# A helical minibinder against a Parachlamydia methyltransferase domain

A helical phenylalanine, just past a pair of acidic residues, marks this site on a methyltransferase domain-containing protein from Parachlamydia. Side chains from the first and third helices of a 94-residue minibinder converge on its ring. Structures and outcomes here are computed, not measured, so every verdict on binding is a prediction.

Target, possibly one domain of the protein: MLNWLKNFFSSDTFVFFLNFFKKPHQIGAVVPSSDQLAKAMTKYVGKCEGQEAFHYLEAGAGTGVFTDVILEKMRPQDHLDIVEVDAVFCELLEKKYAHKSNVHICNCSILDWHKDAFYDVIISGLPLNAFDPSIVEAVLLQYQVLTKKSGIVTYFEYQGIPEIKKILVGSKTRENFLKTSKLISNFSKSYEFCHVHVWRNFPPAIVHYFKIH

Starting binder: MSDDLDFDSDASAERLARALASLDQMIEFFKIAGADGLSPELLGRSLYEIVSAYGFSPENARKLLEWLARRLEYIGYSPEDAREIVRLFLEAVE

Co-folded model of the target and the binder:
Amino acid sequence: MLNWLKNFFSSDTFVFFLNFFKKPHQIGAVVPSSDQLAKAMTKYVGKCEGQEAFHYLEAGAGTGVFTDVILEKMRPQDHLDIVEVDAVFCELLEKKYAHKSNVHICNCSILDWHKDAFYDVIISGLPLNAFDPSIVEAVLLQYQVLTKKSGIVTYFEYQGIPEIKKILVGSKTRENFLKTSKLISNFSKSYEFCHVHVWRNFPPAIVHYFKIH
Amino acid sequence: MSDDLDFDSDASAERLARALASLDQMIEFFKIAGADGLSPELLGRSLYEIVSAYGFSPENARKLLEWLARRLEYIGYSPEDAREIVRLFLEAVE
């Protein structure tokens, strides 16, 4: 067992971290990830000049934290497709958003979602750092297919995760980290034009903005 | 009882959504931070403590088992680890 992990999970820091997840009725109002991260993730939603409808995709909407802010910023003529693999999350999303005529919810994997160069902006809530490298590669390729020329893909990762993975000496975890990091780095070299740090988030996050050519 | 989750209630749906978001973040964090060295026991116990903090009855906590198993597999836990985490969660409920 790694001594760092054992010390972390025995520490006051872990107790604080666990207690953060146990706050039932106040978690949305005080949770930094809902306000500052959602604002950064939706930076390119709305405020478009002209009459043409924009098409948005949210991949991995979960319980709809970013979805609420996307819808606040969208113009009435714009459209949102939500792709969420989890049936329970989809039930919650349907309850919240199915009454809106410009929102479409699909209970499927993003890898099974088929559009050709259709979206102006993709908002990615998928936990790429947790997935196997082969899935990460497939998702990044899928985003390139789904996105219009000059369209934008927005993706976030938690800060400190790469440093934690460097400390872990388990061969499987380190191997997957290196492969995933190389895949994301190559994608960033090709398409990233900006990133921002979201310090008022737990854990702190980095939001990356990619422009697809 | 009166705190049991009911997917048809708006107040219960919001409470469920917050709980599921917390469970999902914990699962993701443990997968990323502790892959080869982290005890399934610690994760299973931590998930139960989160569920208990939201006030779910033991019966409603068990209704989350199928969701938990699907989510662990989706995030990339091995079938063996996923089964052990679910087992330890169920033991904590009982």
């Amino acid at each position: 067992m790694l001594n760092w992990l054992k010390n972390f999970f025995s520490s006051d820091t872990f107790v604080f971290f666990l207690n953060f997840f146990k706050k039932p009725h106040q978690i949305g109002a005080v949770v930094p990830s809902s306000d500052q991260l959602a604002k950064a993730m939706t930076k390119y939603v709305g405020k478009c000049e002209g009459q043409e409808a924009f098409h948005y995709l949210e991949a991995g909407a979960g319980t709809g934290v970013f979805t609420d802010v996307i819808l606040e910023k969208m113009r009435p003529q714009d459209h949102l497709d939500i792709v969420e693999v989890d049936a329970v999350f989809c039930e919650l999303l349907e309850k919240k958003y199915a009454h809106k005529s410009n929102v479409h919810i699909c209970n499927c994997s993003i890898l099974d979602w088929h559009k050709d160069a259709f979206y102006d902006v993709i908002i990615s809530g998928l936990p790429l750092n947790a997935f196997d490298p082969s899935i990460v590669e497939a998702v990044l390729l899928q985003y390139q297919v789904l996105t219009k020329k000059s369209g934008i893909v927005t993706y976030f990762e938690y800060q400190g995760i790469p440093e934690i993975k460097k400390i872990l000496v388990g061969s499987k975890t380190r191997e997957n980290f290196l492969k995933t990091s190389k895949l994301i780095s190559n994608f960033s070299k090709s398409y990233e034009f900006c990133h921002v740090h979201v310090w008022r988030n737990f854990p702190p996050a980095i939001v990356h903005y990619f422009k697809i050519h | 009882m009166s705190d049991d989750l009911d997917f048809d209630s708006d107040a219960s749906a919001e409470r469920l959504a917050r709980a599921l978001a917390s469970l999902d973040q914990m699962i993701e964090f443990f997968k990323i931070a502790g892959a080869d060295g982290l005890s399934p026991e610690l994760l299973g116990r931590s998930l139960y403590e989160i569920v208990s903090a939201y006030g779910f009855s033991p019966e409603n906590a068990r209704k989350l088992l199928e969701w938990l198993a699907r989510r662990l597999e989706y995030i990339g836990y091995s079938p063996e680890d996923a089964r052990e985490i679910v087992r330890l969660f169920l033991e904590a409920v009982e």

The phenylalanine is target F89, and the acids are E84 and D86. Each mutant is made from, and compared with, the incumbent, the best design so far. Substitutions are always in the binder.

## E to I at position 49, R to L at position 70

The mutant ranks far lower than the starting design. Binder E49, on helix 2, forms a salt bridge with target K22, as does R70, on helix 3, with target D86. Aliphatic side chains can make neither, and no reliable complex emerges. Either loss could be responsible.

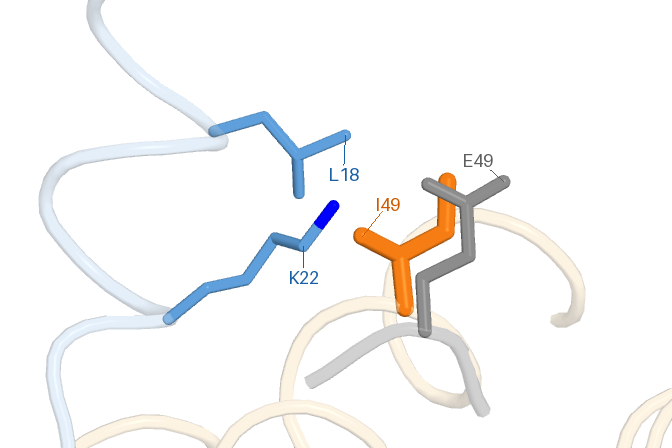
E to I at position 49, overlaid on the incumbent's pose near L18 and K22, with the old side chain gray, the new orange and target residues blue. Only one of the repeated predictions is pictured each time, with dashes for its possible hydrogen bonds; a bond that most other predictions lack is treated as absent in the text.

## R to I at position 71

Predicted affinity falls sharply. From helix 3, R71 pairs with target E84 and lies against F89. Isoleucine is greasy but short and uncharged, and the mutant cannot be docked with confidence. The position seems to need arginine's reach, its charge, or both.

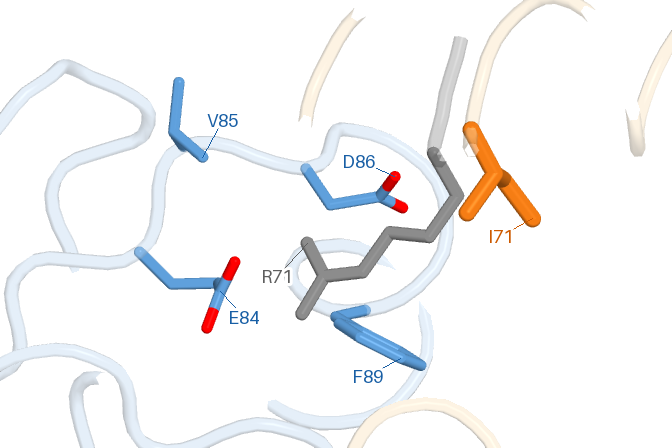
R to I at position 71, overlaid on the incumbent's pose beside target E84, D86 and F89.

## W to M at position 67, R to V at position 71

This pair is predicted to weaken binding greatly. Binder W67, also on helix 3, covers target V88 and F89. Methionine gives up that broad ring while valine removes the neighboring arginine, and the placement becomes uncertain. The tryptophan's own worth is not isolated.

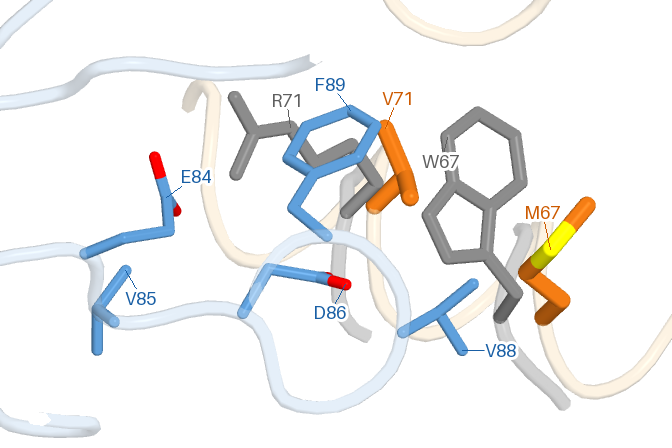
W to M at position 67 and R to V at position 71, overlaid on the incumbent's pose near target D86, V88 and F89.

## F to L at position 29

Predicted affinity rises markedly, and the mutant becomes the incumbent. On helix 1, the phenylalanine touches target F8, F9 and F17; leucine keeps F17 and trades the others for Y158 and P203. Elsewhere, binder W67 gains a hydrogen bond to target D86, while binder F30 leaves target F14. The smaller side chain probably lets the helix seat better.

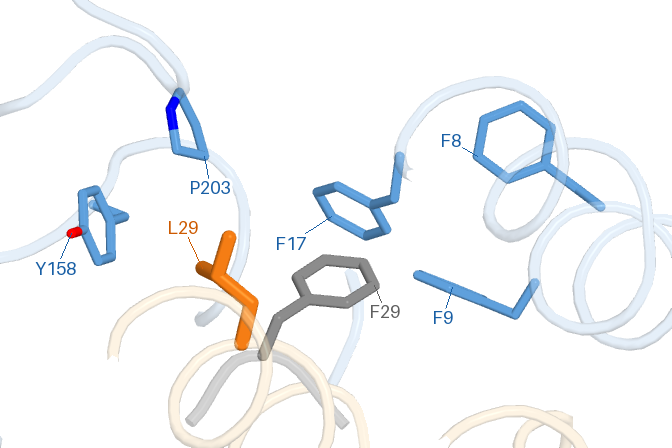
F to L at position 29, among target F8, F9, F17, Y158 and P203.

## L to W at position 29

Tryptophan ranks far lower, so leucine stays. Both meet target F17, Y158 and P203, and the mutant even adds packing on target F14 and L18 elsewhere. Contacts alone do not explain the drop, but with both aromatics trailing leucine, the space may suit a compact side chain.

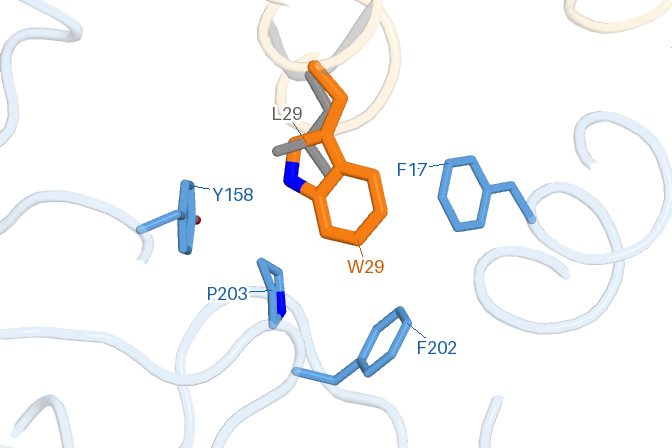
L to W at position 29, beside target F17, Y158 and P203.

## G to F at position 34, P to Y at position 40

Together these substitutions are predicted to strengthen binding, and both join the incumbent. In the loop after helix 1, glycine grazes target K165, whereas phenylalanine brushes F9. Position 40, on helix 2, has no lasting target contact before or after. Such faint changes neither explain the gain nor show which substitution earns it.

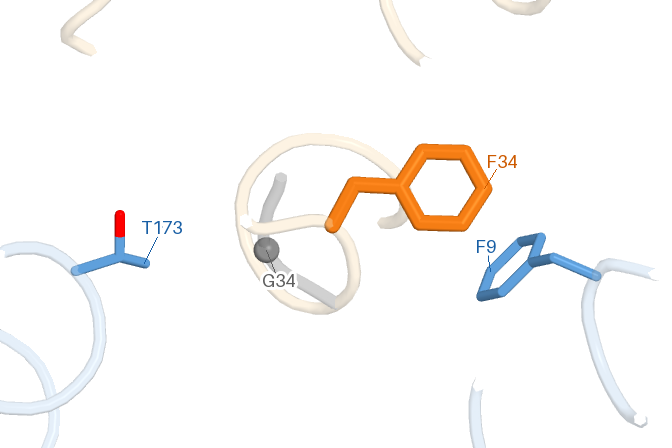
G to F at position 34, near target F9 and T173.

## I to L at position 32, E to K at position 59

Predicted affinity is essentially unchanged, and the incumbent stands. Position 32, on helix 1, rests against target N129, A130 and I161 with either isomer, suggesting that branching matters little. Position 59, on helix 3, makes no persistent target contact with either charge.

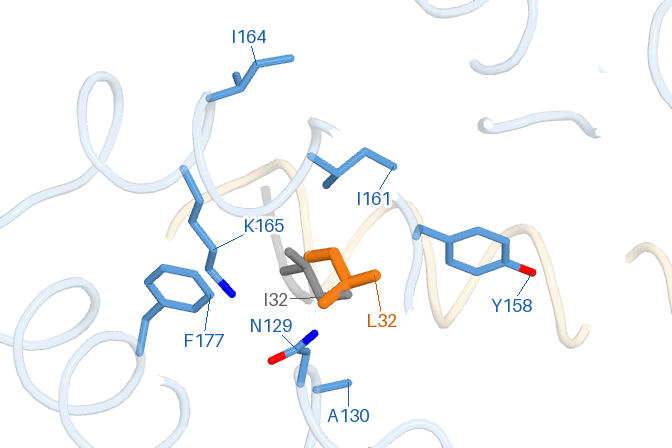
I to L at position 32, with target N129, A130 and I161.

## I to E at position 32

Here predicted affinity falls steeply. Glutamate brings a charge to the largely nonpolar spot that isoleucine fills beside target A130 and I161, and no dependable binding mode remains. The cost of stripping water from a carboxylate is a likely cause.

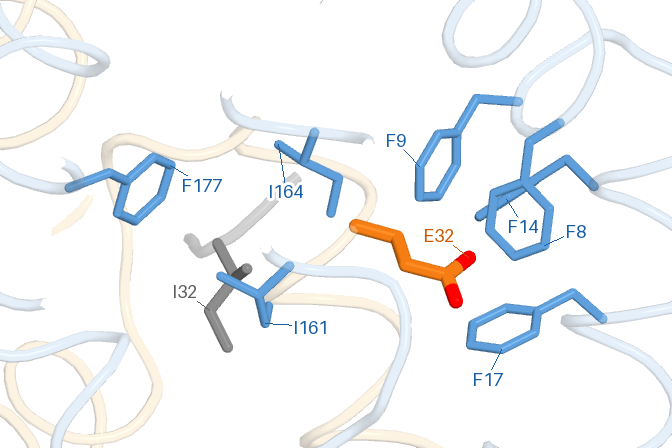
I to E at position 32, overlaid on the incumbent's pose near target F17, I161 and I164.

## F to M at position 34, I to L at position 50

The mutant ranks lower and is set aside. Methionine skims target L168 and T173 instead of F9. On helix 2, position 50 moves from target F21 to P24 and V30, while binder I75 loses target P127 and A130. Disturbed packing may be the cause, but the substitutions cannot be separated.

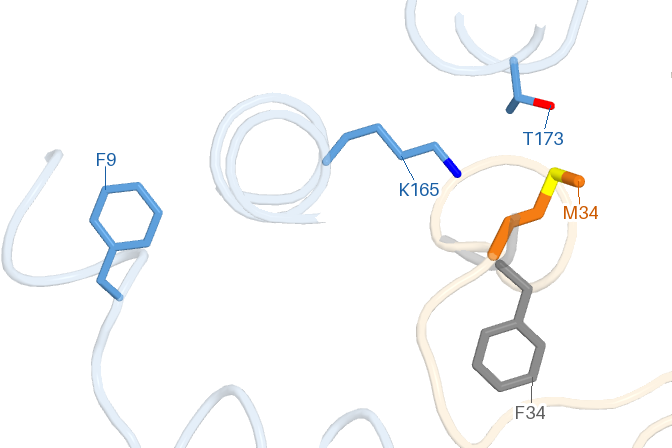
F to M at position 34, near target F9, K165 and T173.

## I to Y at position 75

Tyrosine ranks about level, so isoleucine is retained. Both side chains reach from helix 3 to target P127 and A130, where there appears to be room for a ring. Binder A35 gains target V169, and binder K31 loses its hydrogen bond to the backbone of target A130.

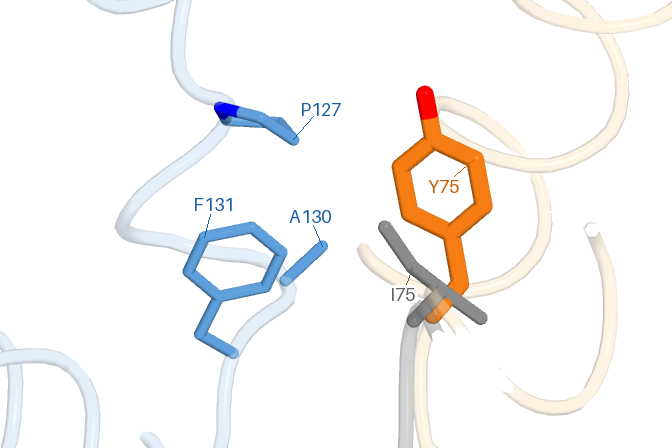
I to Y at position 75, beside target P127, A130 and F131.

## R to T at position 18, R to K at position 71

A large fall in predicted affinity follows. Binder R18, on helix 1, has no stable target contact, whereas R71 now bridges both target E84 and D86 and lies against F89. The mutant finds no convincing placement. Lysine keeps the charge but lacks arginine's flat, forked tip, making position 71 the likelier culprit.

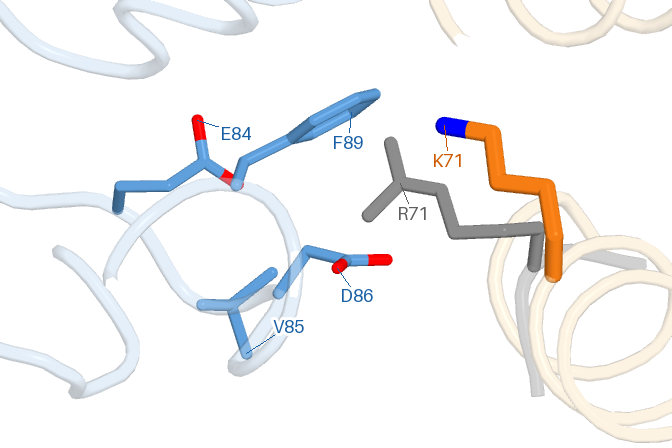
R to K at position 71, beside target E84, D86 and F89.

## S to Y at position 46

This mutant ranks much lower. The serine, on helix 2, tucks against target F14; tyrosine holds no consistent contact. The binder shifts, and its R70 loses the salt bridge to target D86. The ring is probably too bulky for this approach.

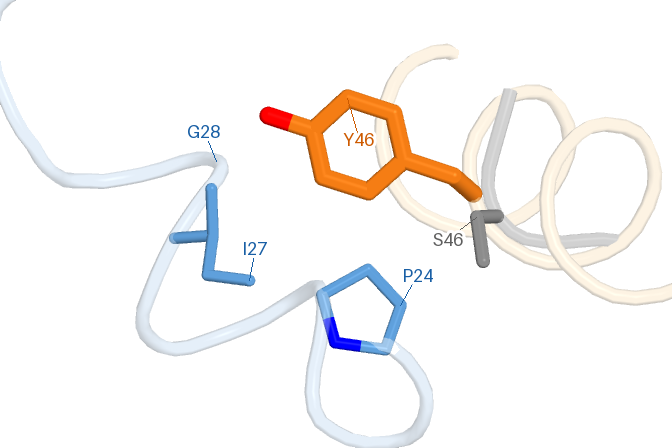
S to Y at position 46, with the old binder overlaid on the new pose near target P24, I27 and G28.

## K to Q at position 31

The substitution is predicted to weaken binding substantially. On helix 1, glutamine still touches target A130 but drops lysine's hydrogen bond to its backbone, and binder R71 stops packing against target D86. That hydrogen bond also vanishes, without penalty, in the position 75 mutant, so the lost charge may matter more.

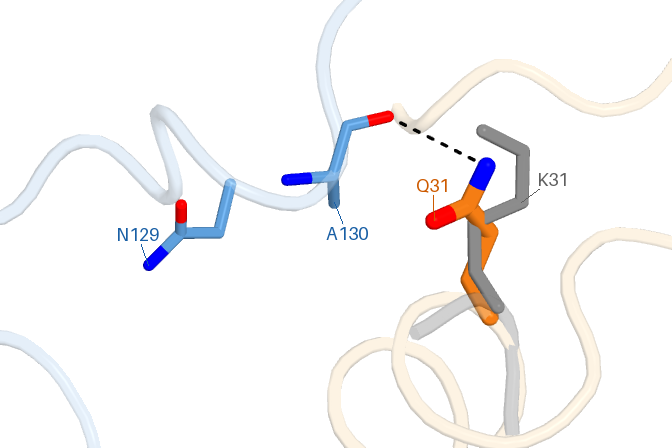
K to Q at position 31, beside target N129 and A130.

## D to E at position 24, A to V at position 33

Predicted affinity falls a long way. Both positions lie on helix 1, and either acid at 24 rests on target F89. Alanine only grazes target I164 and L168, while valine presses on F21 and I164. Binder R71 again loses its packing against target D86. Added bulk at either position may nudge the helices out of place.

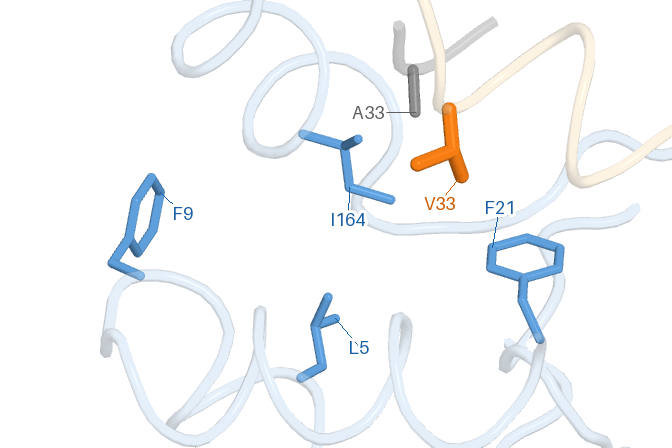
A to V at position 33, near target F21 and I164.

## Y to D at position 54

Aspartate ranks far below the incumbent. Y54, on helix 2, lies against target P24, a common pairing of aromatic ring and proline. The short acid loses that contact and the binder shifts, breaking its links from L29, K31 and R70 to target F21, A130 and D86, respectively. The tyrosine seems to steady the whole arrangement.

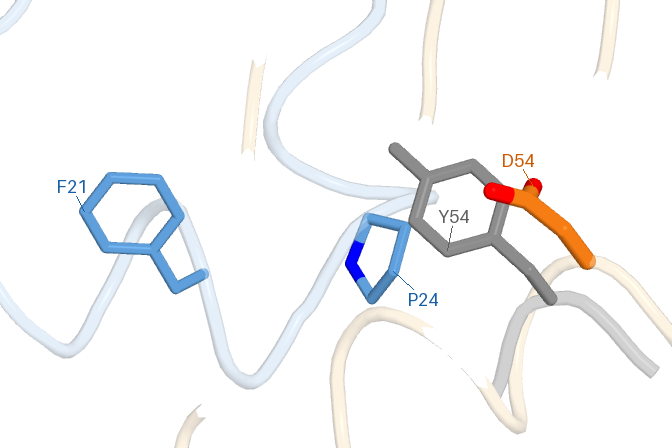
Y to D at position 54, beside target F21 and P24.

## M to H at position 1, R to K at position 71

The pair is predicted to weaken binding severely. Binder M1, in the terminal loop, touches target E91 and L92 and hydrogen-bonds to E91 through the backbone. The mutant has no trustworthy docked position. Histidine may contribute, but a second collapse with lysine points toward the lost arginine.

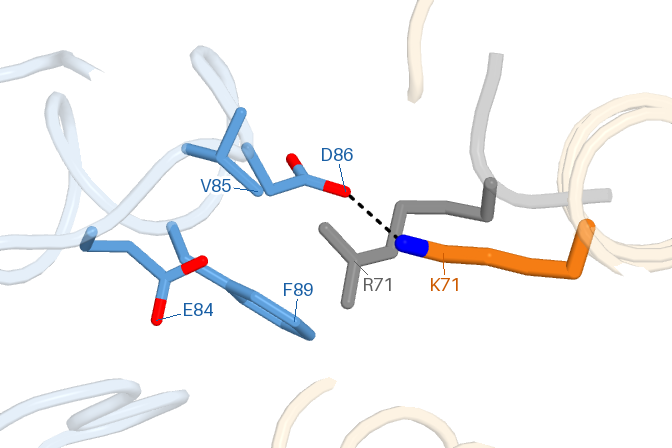
R to K at position 71, with target E84, V85, D86 and F89.

## R to L at position 18, I to T at position 32

Predicted affinity falls heavily. Leucine at 18 adds only a glancing touch on target P24. Threonine at 32 keeps target A130 but loses N129 and I161. A smaller, more polar residue plausibly underfills that spot, although position 18 may share the blame.

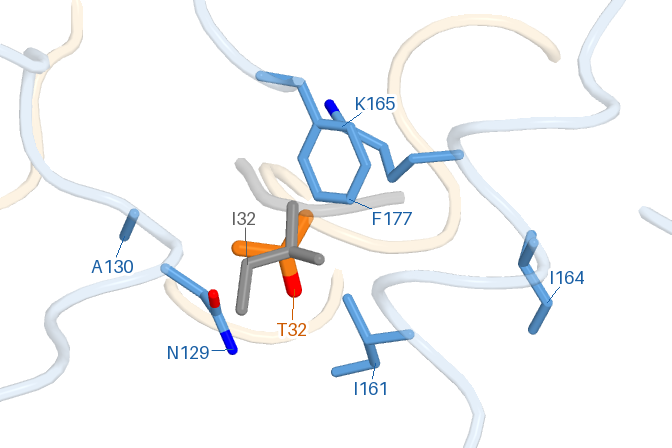
I to T at position 32, near target N129, A130 and I161.

## What the target wants

The best design carries F to L at position 29, G to F at position 34 and P to Y at position 40. It ranks far higher than the start, with a confidently predicted interface.

Final binder: MSDDLDFDSDASAERLARALASLDQMIELFKIAFADGLSYELLGRSLYEIVSAYGFSPENARKLLEWLARRLEYIGYSPEDAREIVRLFLEAVE

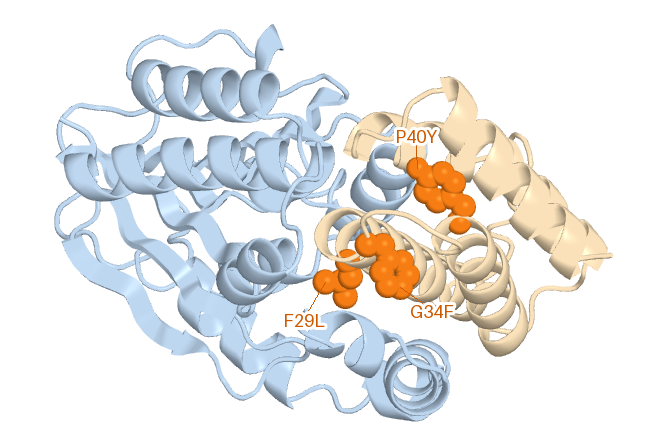
The final complex, with the target pale blue, the binder pale orange and the side chains that differ from the start as orange spheres.

The predictions favor arginine at binder position 71, spanning target E84 and D86 beside F89; every mutant lacking it ranks far lower. Binder W67, R70 and E49 supply further polar links, though none is tested alone. Position 29 prefers leucine against target F21, Y158 and P203, and position 32 suits isoleucine or leucine against A130 and I161. Lysine at 31, a small residue at 46 and tyrosine at 54 are also favored, while 75 accepts isoleucine or tyrosine. F34 and Y40 help as a pair, for unclear reasons.

The predictions discourage aromatics at binder positions 29 and 46, acids at 32 and 54, and enlarging 24 and 33 together.